The target is a DNA binding domain with this sequence: MSDRWVSVEEIAEYLGVSKDTVYGWIAKKDMPAHKVGRLWKFKTDEVDDWVRNGKASDDQKENEAAEPVSHKRKHAGGEKADG

The starting design was an 86-residue minibinder: SEELKKGISMYRYLVRNNRNNLRRLRKSLKSPENRRRMRRVLRNMRRHGRELRALLREAGLAEEAAAEEAAAKEEEEEAEAALAAQ

Folding the sequences together gives this model.
């Protein structure tokens, strides 16, 4: 029941991975992330659902055309969320 | 179900990451920041462990869920003891 918005640093610690892994999951595995201002923010409940449904599963396939639909990087801000 | 198997696999991975992070932090508990970080990692490990056990039981793997619970309890007790010693 946690509704807190957490940062990339916090969600990386929550999951036990590096920030780079989180950015990769946003880009390639549709990790649920939200732009709040210019930063990526996360809700742990949404991330937990994504983990539970196996969408964070490594590289096995995702043959479905490699398109991270929900989050596109704009031109300059590869590290921060862009709207 | 395939989604259930993938979820179990992912939570095993996260619990393993949490355990590895606990072991690293135990080596640095003189730092108050690392003690706070370790408490957060313990919380995360408990949460991920609960999710893992729930999925294991849903998959009919109750014995594995019980074994995971026992292993997690031992690690939590060791980590809490290390924090208390500071």
């Amino acid at each position: 029941m946690s509704d807190r918005w957490v940062s990339v640093e916090e969600i990386a610690e929550y999951l036990g991975v590096s920030k780079d892994t989180v950015y990769g999951w946003i880009a390639k595995k549709d990790m649920p992330a939200h732009k709040v201002g210019r930063l990526w923010k996360f809700k742990t409940d949404e991330v937990d659902d994504w983990v539970r449904n196996g969408k964070a599963s490594d590289d096995q396939k995702e043959n479905e055309a490699a398109e991270p639909v929900s989050h596109k990087r704009k031109h300059a801000g590869g590290e921060k969320a862009d709207g | 179900s395939e989604e259930l198997k993938k979820g179990i696999s992912m939570y095993r991975y996260l619990v393993r990451n949490n355990r590895n992070n606990l072991r690293r932090l135990r080596k640095s508990l003189k730092s108050p920041e690392n003690r706070r970080r370790m408490r957060r990692v313990l919380r995360n490990m408990r949460r991920h462990g609960r999710e893992l056990r729930a999925l294991l039981r849903e998959a009919g793997l109750a014995e594995e869920a019980a074994a995971e619970e026992a292993a997690a309890k031992e690690e939590e007790e060791e980590a809490e003891a290390a924090l208390a010693a500071q």

All structures and changes in binding described here were predicted by computation, and none was measured.

## Step 1: K6E

The mutation K6E came out far behind the starting design in the prediction. Lys6, in the binder's first helix, had rested against Gly54 in a target loop. Glutamate reversed its charge, and the binder could no longer be placed on the target with confidence. An acid may be unwelcome beside a loop that also carries target Asp58, but there were no reliable new contacts to support that inference. The starting design remained the parent sequence.

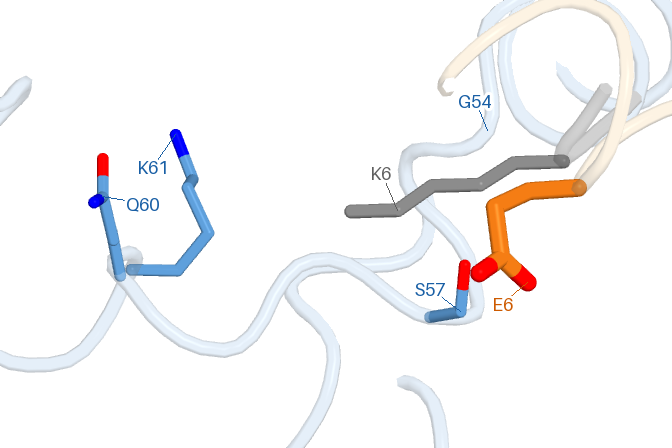
K6E near target Gly54 and Ser57, with the old side chain in gray, the new one in orange and target residues in blue. Only one of the repeated predictions is pictured each time, with dashes for its possible hydrogen bonds; the text counts only contacts that most of the models share.

## Step 2: E3G and Y13L

With E3G and Y13L, both in helix 1, the binder was predicted to bind more weakly, and neither was kept. Binder position 3 only grazed target Arg52 and Asn53, before and after. Binder Tyr13, however, had lain against target Val17 and Trp25, whereas leucine found no lasting contact. Losing the aromatic ring was the likelier cause, although glycine could also have destabilized the helix.

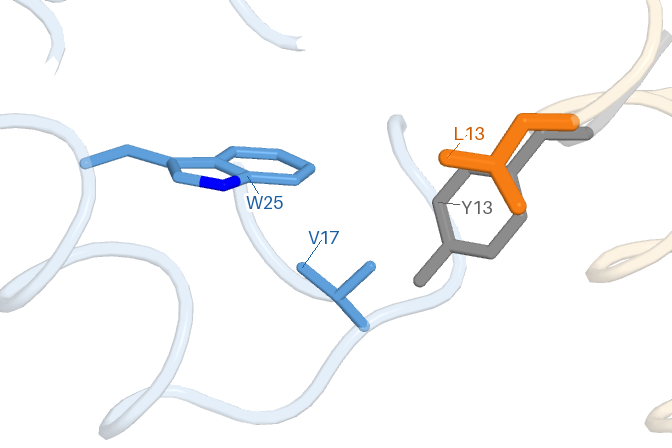
Y13L with target Val17 and Trp25.

## Step 3: E3Q, Y11L and L14V

The helix 1 mutations E3Q, Y11L and L14V together came out ahead in the prediction, and all three entered the parent sequence. Binder Gln3 stayed at the fringe, near target Arg52 and Asn53. Leu11 kept the tyrosine's contact with target Val51 but gave up Arg52, while Val14 kept the leucine's contact with target Leu15 but gave up Val51. Binder Arg47 also lost its salt bridge to target Asp48.

These losses do not explain the gain. Smaller aliphatic side chains may have fitted this hydrophobic patch more comfortably, but no single mutation can be credited.

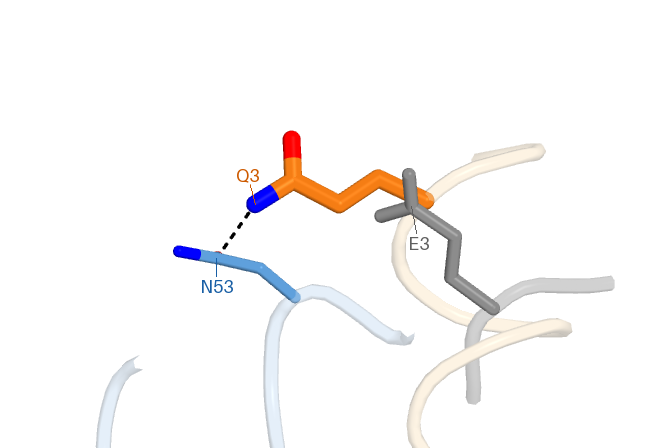
E3Q beside target Asn53.

## Step 4: R47E and H48R

Combining R47E with H48R put the design far behind in the prediction, and both were discarded. Arg47 and His48, neighbors in the binder's second helix, had both leaned on target Tyr14, and the mutant had no dependable modelled position. Glutamate may have been repelled by target Asp48, or arginine may have been a poor substitute for the compact histidine ring.

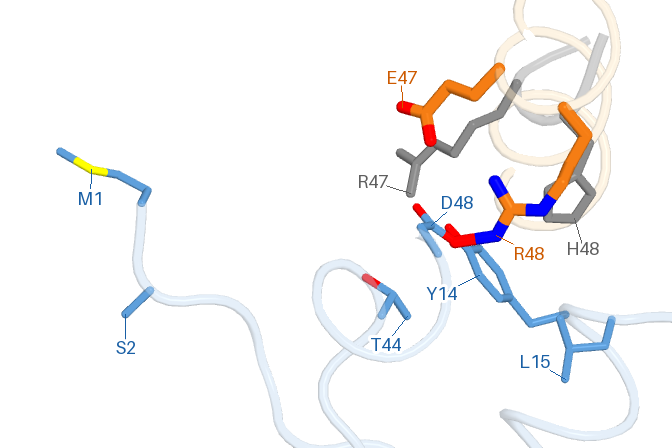
R47E and H48R with target Tyr14, Leu15, Thr44 and Asp48.

## Step 5: H48N

H48N alone was predicted to bind far more weakly and was dropped. Binder His48 had touched target Tyr14, but with asparagine the placement of the whole binder became uncertain. Since asparagine can also form hydrogen bonds, the result suggested that polarity was not enough and that the shape of the histidine ring mattered.

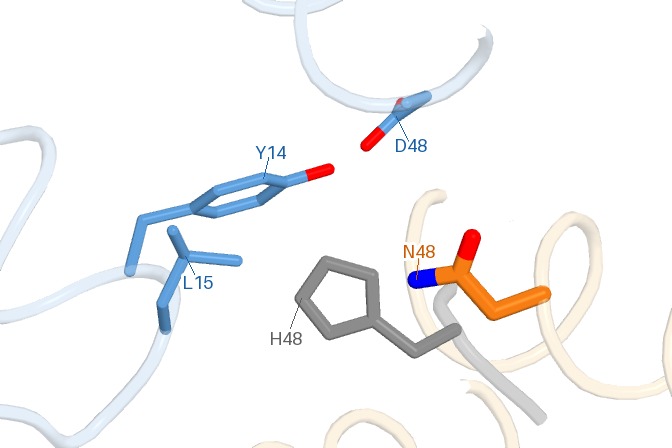
H48N with target Tyr14, Leu15 and Asp48.

## Step 6: R16M

R16M left predicted binding about the same, so the parent sequence kept its arginine. Neither side chain at this helix 1 position held a persistent contact with the target, which probably explains why removing a charge mattered so little.

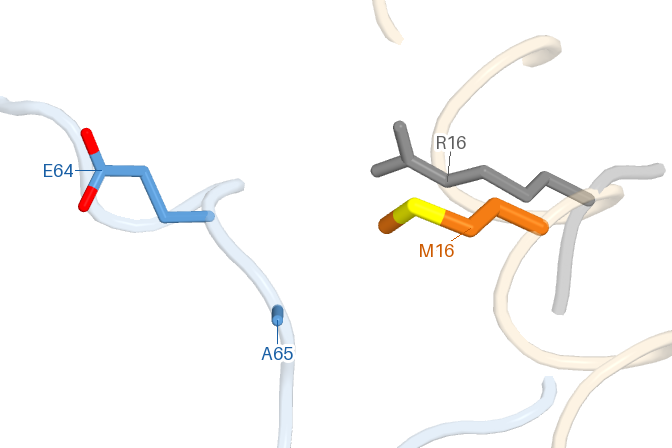
R16M with target Glu64 and Ala65.

## Step 7: R47V

The R47V design came out roughly level in the prediction and was not adopted. Binder Arg47 had lain against target Tyr14, which the short valine only brushed. Elsewhere, binder Lys6 gained contact with target Ser57, and binder Glu51 settled against target Arg52. Either these gains offset the loss, or the arginine had been contributing little.

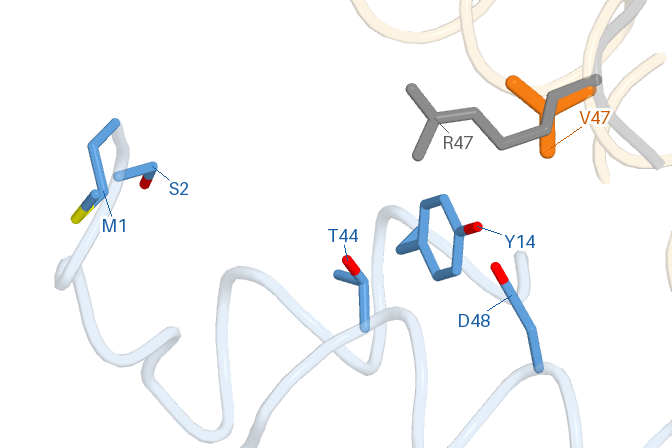
R47V with target Tyr14, Thr44 and Asp48.

## Step 8: Y13G

Y13G fell behind the parent sequence in the prediction and was set aside. Glycine left binder position 13 with no side chain to reach target Val17 and Trp25. The salt bridge from binder Arg47 to target Asp48 returned, but did not rescue the design. Together with the leucine in step 2, this suggested that the patch needs a large ring to cover it, though glycine's low helix propensity may have added to the cost.

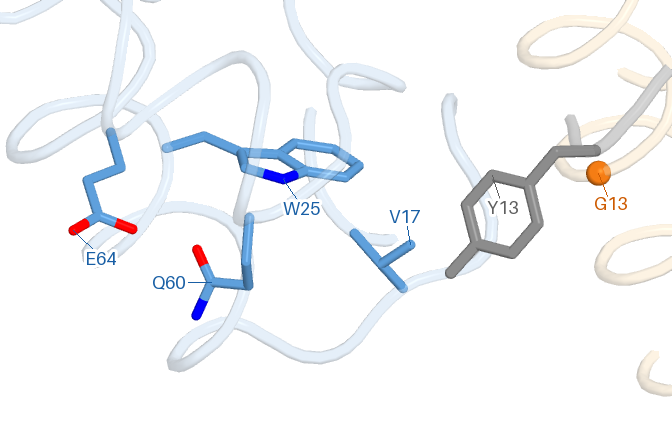
Y13G with target Val17 and Trp25.

## Step 9: R47H

With R47H, the binder was predicted to bind more tightly, and this became the parent sequence. Binder Arg47 had simply rested on target Tyr14, whereas histidine lay against both Tyr14 and Asp48 of the target and formed hydrogen bonds to them. A compact ring with polar nitrogens appears to suit a site where an aromatic residue adjoins an acid. Valine had offered no such bonding groups, and arginine may have been too flexible to hold them in place.

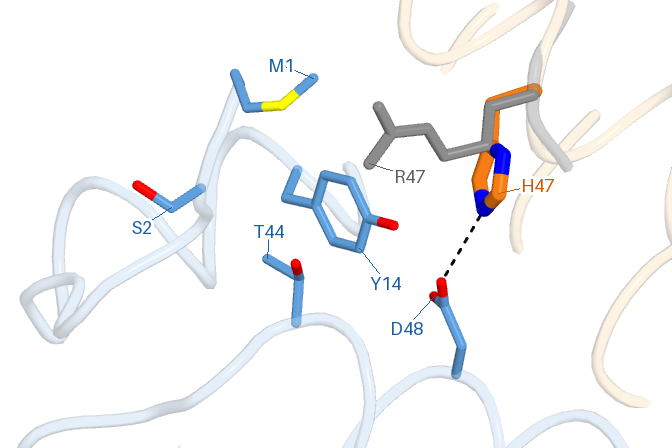
R47H with target Tyr14, Thr44 and Asp48.

## Step 10: N17E, R37E and E51M

The combination of N17E, R37E and E51M came out far behind in the prediction, and none was retained. In helix 1, Glu17 still touched target Gly16 but lost the hydrogen bond that asparagine had made to its backbone. In helix 2, R37E replaced a salt bridge to target Glu13 with two negative charges close together. Binder Met51 lay against target Asp48 and Arg52, without the glutamate's salt bridge to the latter.

Binder His48 also gained contact with target Leu15 and lost a hydrogen bond to the backbone of target Tyr14. Charge repulsion and lost polar contacts plausibly acted together, in unknown shares.

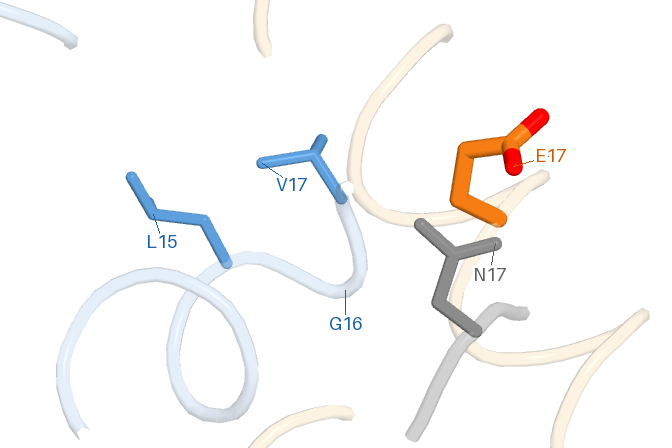
N17E with target Leu15, Gly16 and Val17.

## Step 11: N18H and K30D

N18H with K30D moved the design ahead in the prediction, and both were carried forward. Asn18 in helix 1 had only skimmed the target from Glu13 to Gly16. Histidine made a hydrogen bond to the backbone of target Tyr14 and nestled against target Leu15. Position 30, in a binder loop, had no stable target contact in either form.

Binder His48 switched its hydrogen bond from the target's Tyr14 backbone to Asp48, against which binder His47 now sat less closely. His18 was the more visible source of the gain, but it was never tested apart from K30D.

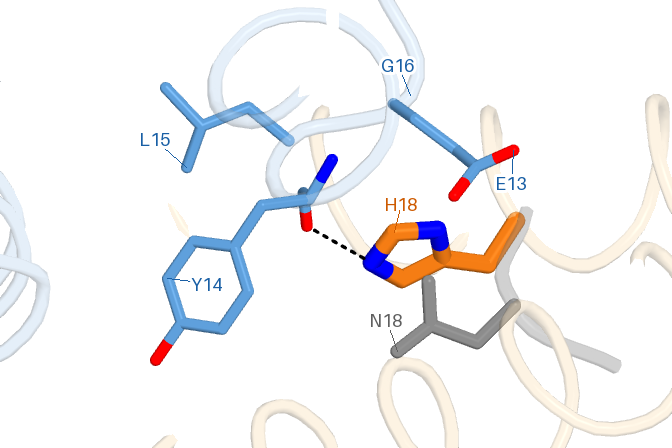
N18H with target Glu13, Tyr14, Leu15 and Gly16.

## Step 12: N17D, H18L and N21M

A design carrying N17D, H18L and N21M was predicted to bind much more weakly and went no further. All three new helix 1 side chains touched target Gly16, and Leu18 also kept contact with target Leu15. However, the hydrogen bonds from binder Asn17 and His18 to the target backbone were gone, and binder His47 and His48 reversed their shifts of step 11. Added nonpolar contact seemingly could not replace those bonds, as would be expected where a target helix ends and leaves backbone groups in need of partners.

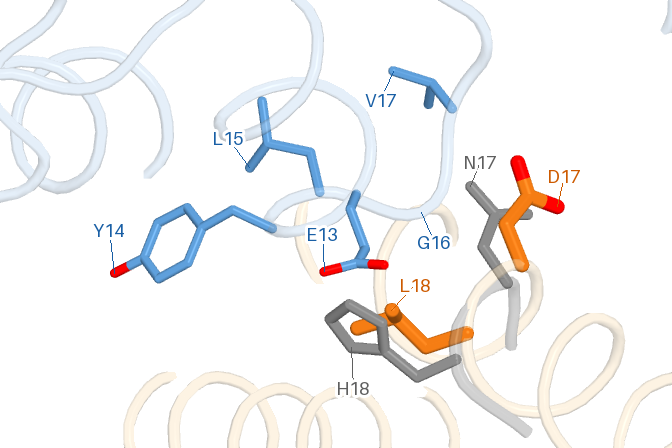
N17D and H18L with the target segment from Glu13 to Val17.

## Step 13: R40T and H47S

R40T and H47S left the design far behind in the prediction, so the parent sequence stood. Both shortened side chains in helix 2. Thr40 touched target Glu13 but could not reproduce the arginine's salt bridge. Ser47 scarcely reached target Tyr14 and lacked the histidine's hydrogen bonds. Binder Asn17 and His48 also lost their hydrogen bonds to target Gly16 and Asp48, respectively, although His48 gained contact with target Leu15. The penalty probably reflected these losses across both helices.

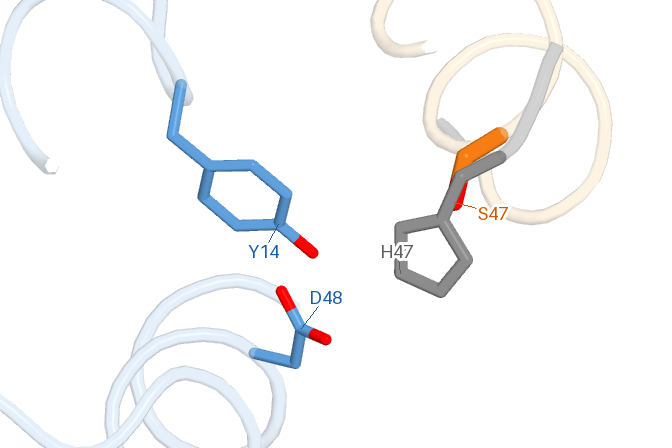
H47S with target Tyr14 and Asp48.

## Step 14: E2D

Predicted binding was essentially unchanged by E2D, which was not kept. Neither acid, at the very beginning of helix 1, engaged the target consistently. Shortening the side chain while preserving its charge presumably left little to disturb.

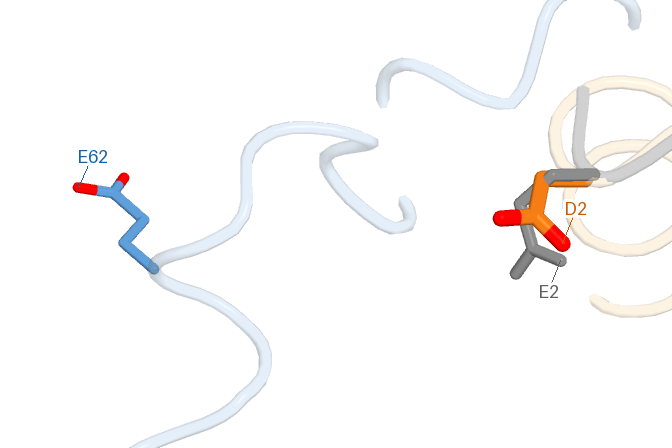
E2D with target Glu62.

## Step 15: M10W, V14I and R37Y

Together, M10W, V14I and R37Y came out behind in the prediction and were rejected. Binder Trp10 kept the methionine's contacts with target Trp25, Val51 and Ala56 and added Ser57. Binder Ile14 reached target Val51 as well as Leu15. Binder Tyr37 lay against target Glu13, but the salt bridge was lost, as was the hydrogen bond from binder His48 to target Asp48. The lost charge pair may have outweighed the extra packing, or the larger side chains may have crowded the interface.

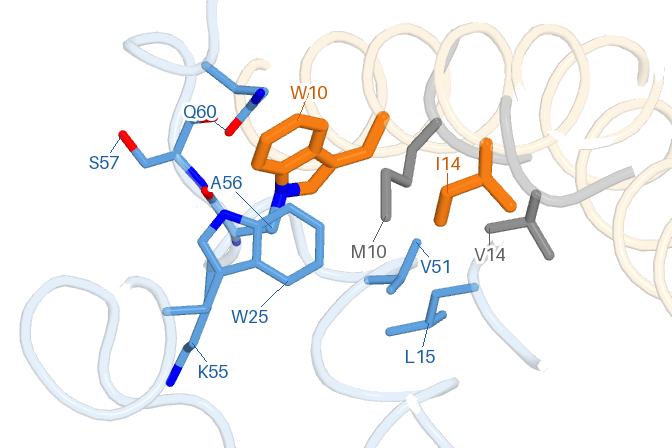
M10W and V14I with target Leu15, Trp25, Val51, Ala56 and Ser57.

## Step 16: E51Q

E51Q made no appreciable difference to predicted binding, and glutamate stayed. Binder Glu51 had formed a salt bridge with target Arg52 while sitting close to the like charge of target Asp48. Glutamine touched both residues and made a hydrogen bond to the aspartate. Removing an attraction and a repulsion at once seems to have been an even trade.

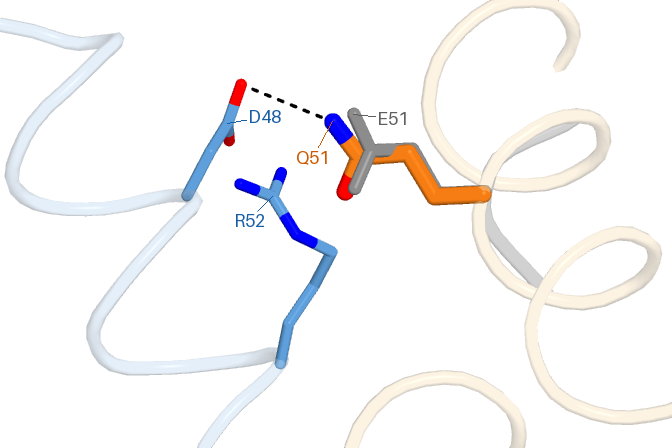
E51Q with target Asp48 and Arg52.

## Step 17: H48K

The H48K mutant was predicted to bind more weakly, so histidine was retained. Binder Lys48 still contacted target Tyr14, and it replaced the hydrogen bond to target Asp48 with a salt bridge. These contacts look favorable and do not account for the outcome. As with asparagine in step 5, the missing feature may have been the flat, rigid ring.

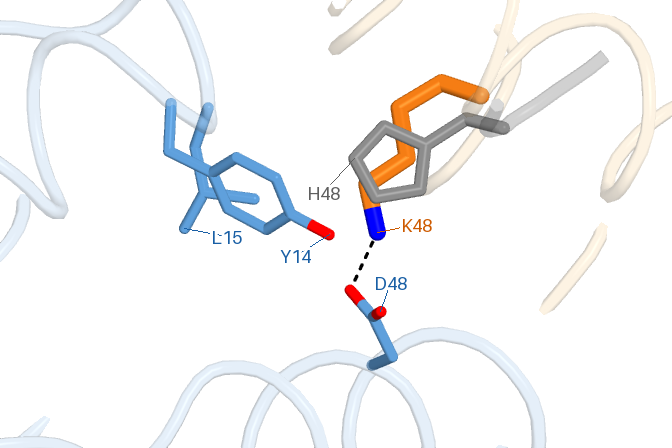
H48K with target Tyr14, Leu15 and Asp48.

## Step 18: E2D and E51D

Pairing E2D with E51D gave a design about even with the parent sequence in the prediction, and neither was adopted. Binder position 2 again had no regular partner. Asp51 preserved both the salt bridge to target Arg52 and the unfavorable closeness to target Asp48. Binder His47 gained packing against that aspartate, while binder His48 lost its hydrogen bond to it. With the charges unchanged, these small shifts apparently balanced.

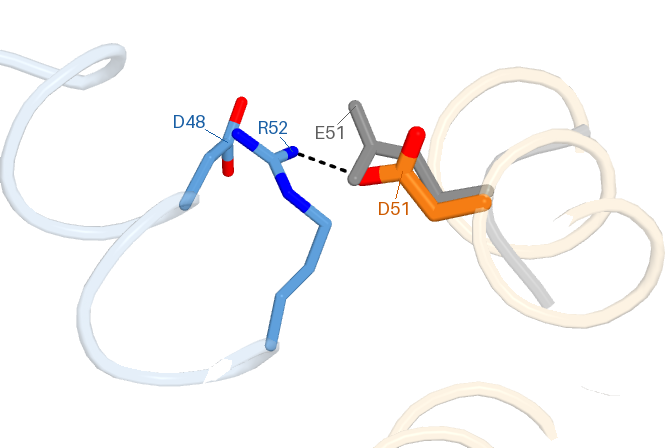
E51D with target Asp48 and Arg52.

## What the predictions favored

The best design was the parent sequence established in step 11: SEQLKKGISMLRYVVRNHRNNLRRLRKSLDSPENRRRMRRVLRNMRHHGRELRALLREAGLAEEAAAEEAAAKEEEEEAEAALAAQ

It carried E3Q, Y11L, L14V, N18H, K30D and R47H, and came out far ahead of the starting design in the prediction. Its interface was modelled with confidence, and binder Gln3 now formed a hydrogen bond to target Asn53.

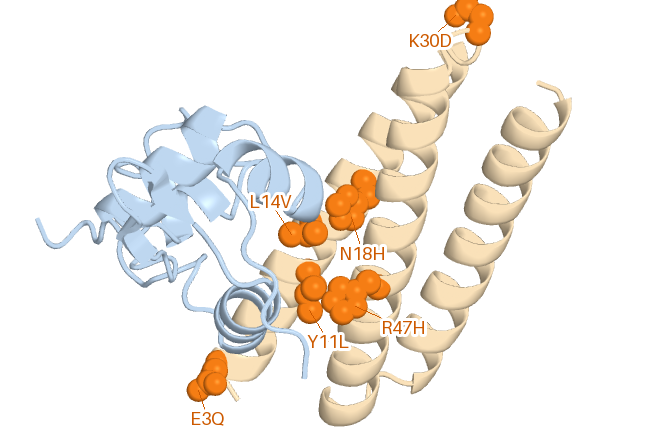
The final complex, with the target in pale blue, the binder in pale orange and side chains that differ from the start as orange spheres.

On binder helix 1, the predictions favored a hydrophobic face: Met10 against target Trp25, Val51 and Ala56, modestly sized Leu11 and Val14 against target Val51 and Leu15, and aromatic Tyr13 over target Val17 and Trp25. Beside that face, they favored side chains able to hydrogen-bond to the target backbone, supplied by Asn17 and His18, and lysine over glutamate at position 6.

On helix 2, they favored positive Arg37 and Arg40 opposite target Glu13, and histidines at 47 and 48 against target Tyr14 and Asp48. Binder Asn44 and Leu55 added packing but were never varied. Position 51 accepted glutamate, aspartate or glutamine, and positions 2 and 16 were indifferent to the mutations tried.

The clearest things to avoid in the binder, each tested alone, were glutamate at position 6, removal of the Tyr13 side chain and replacement of His48. The predictions also disfavored designs that gave up the backbone hydrogen bonds at 17 and 18 or either salt bridge to target Glu13, even when nonpolar contact increased, though that evidence came from combined mutations.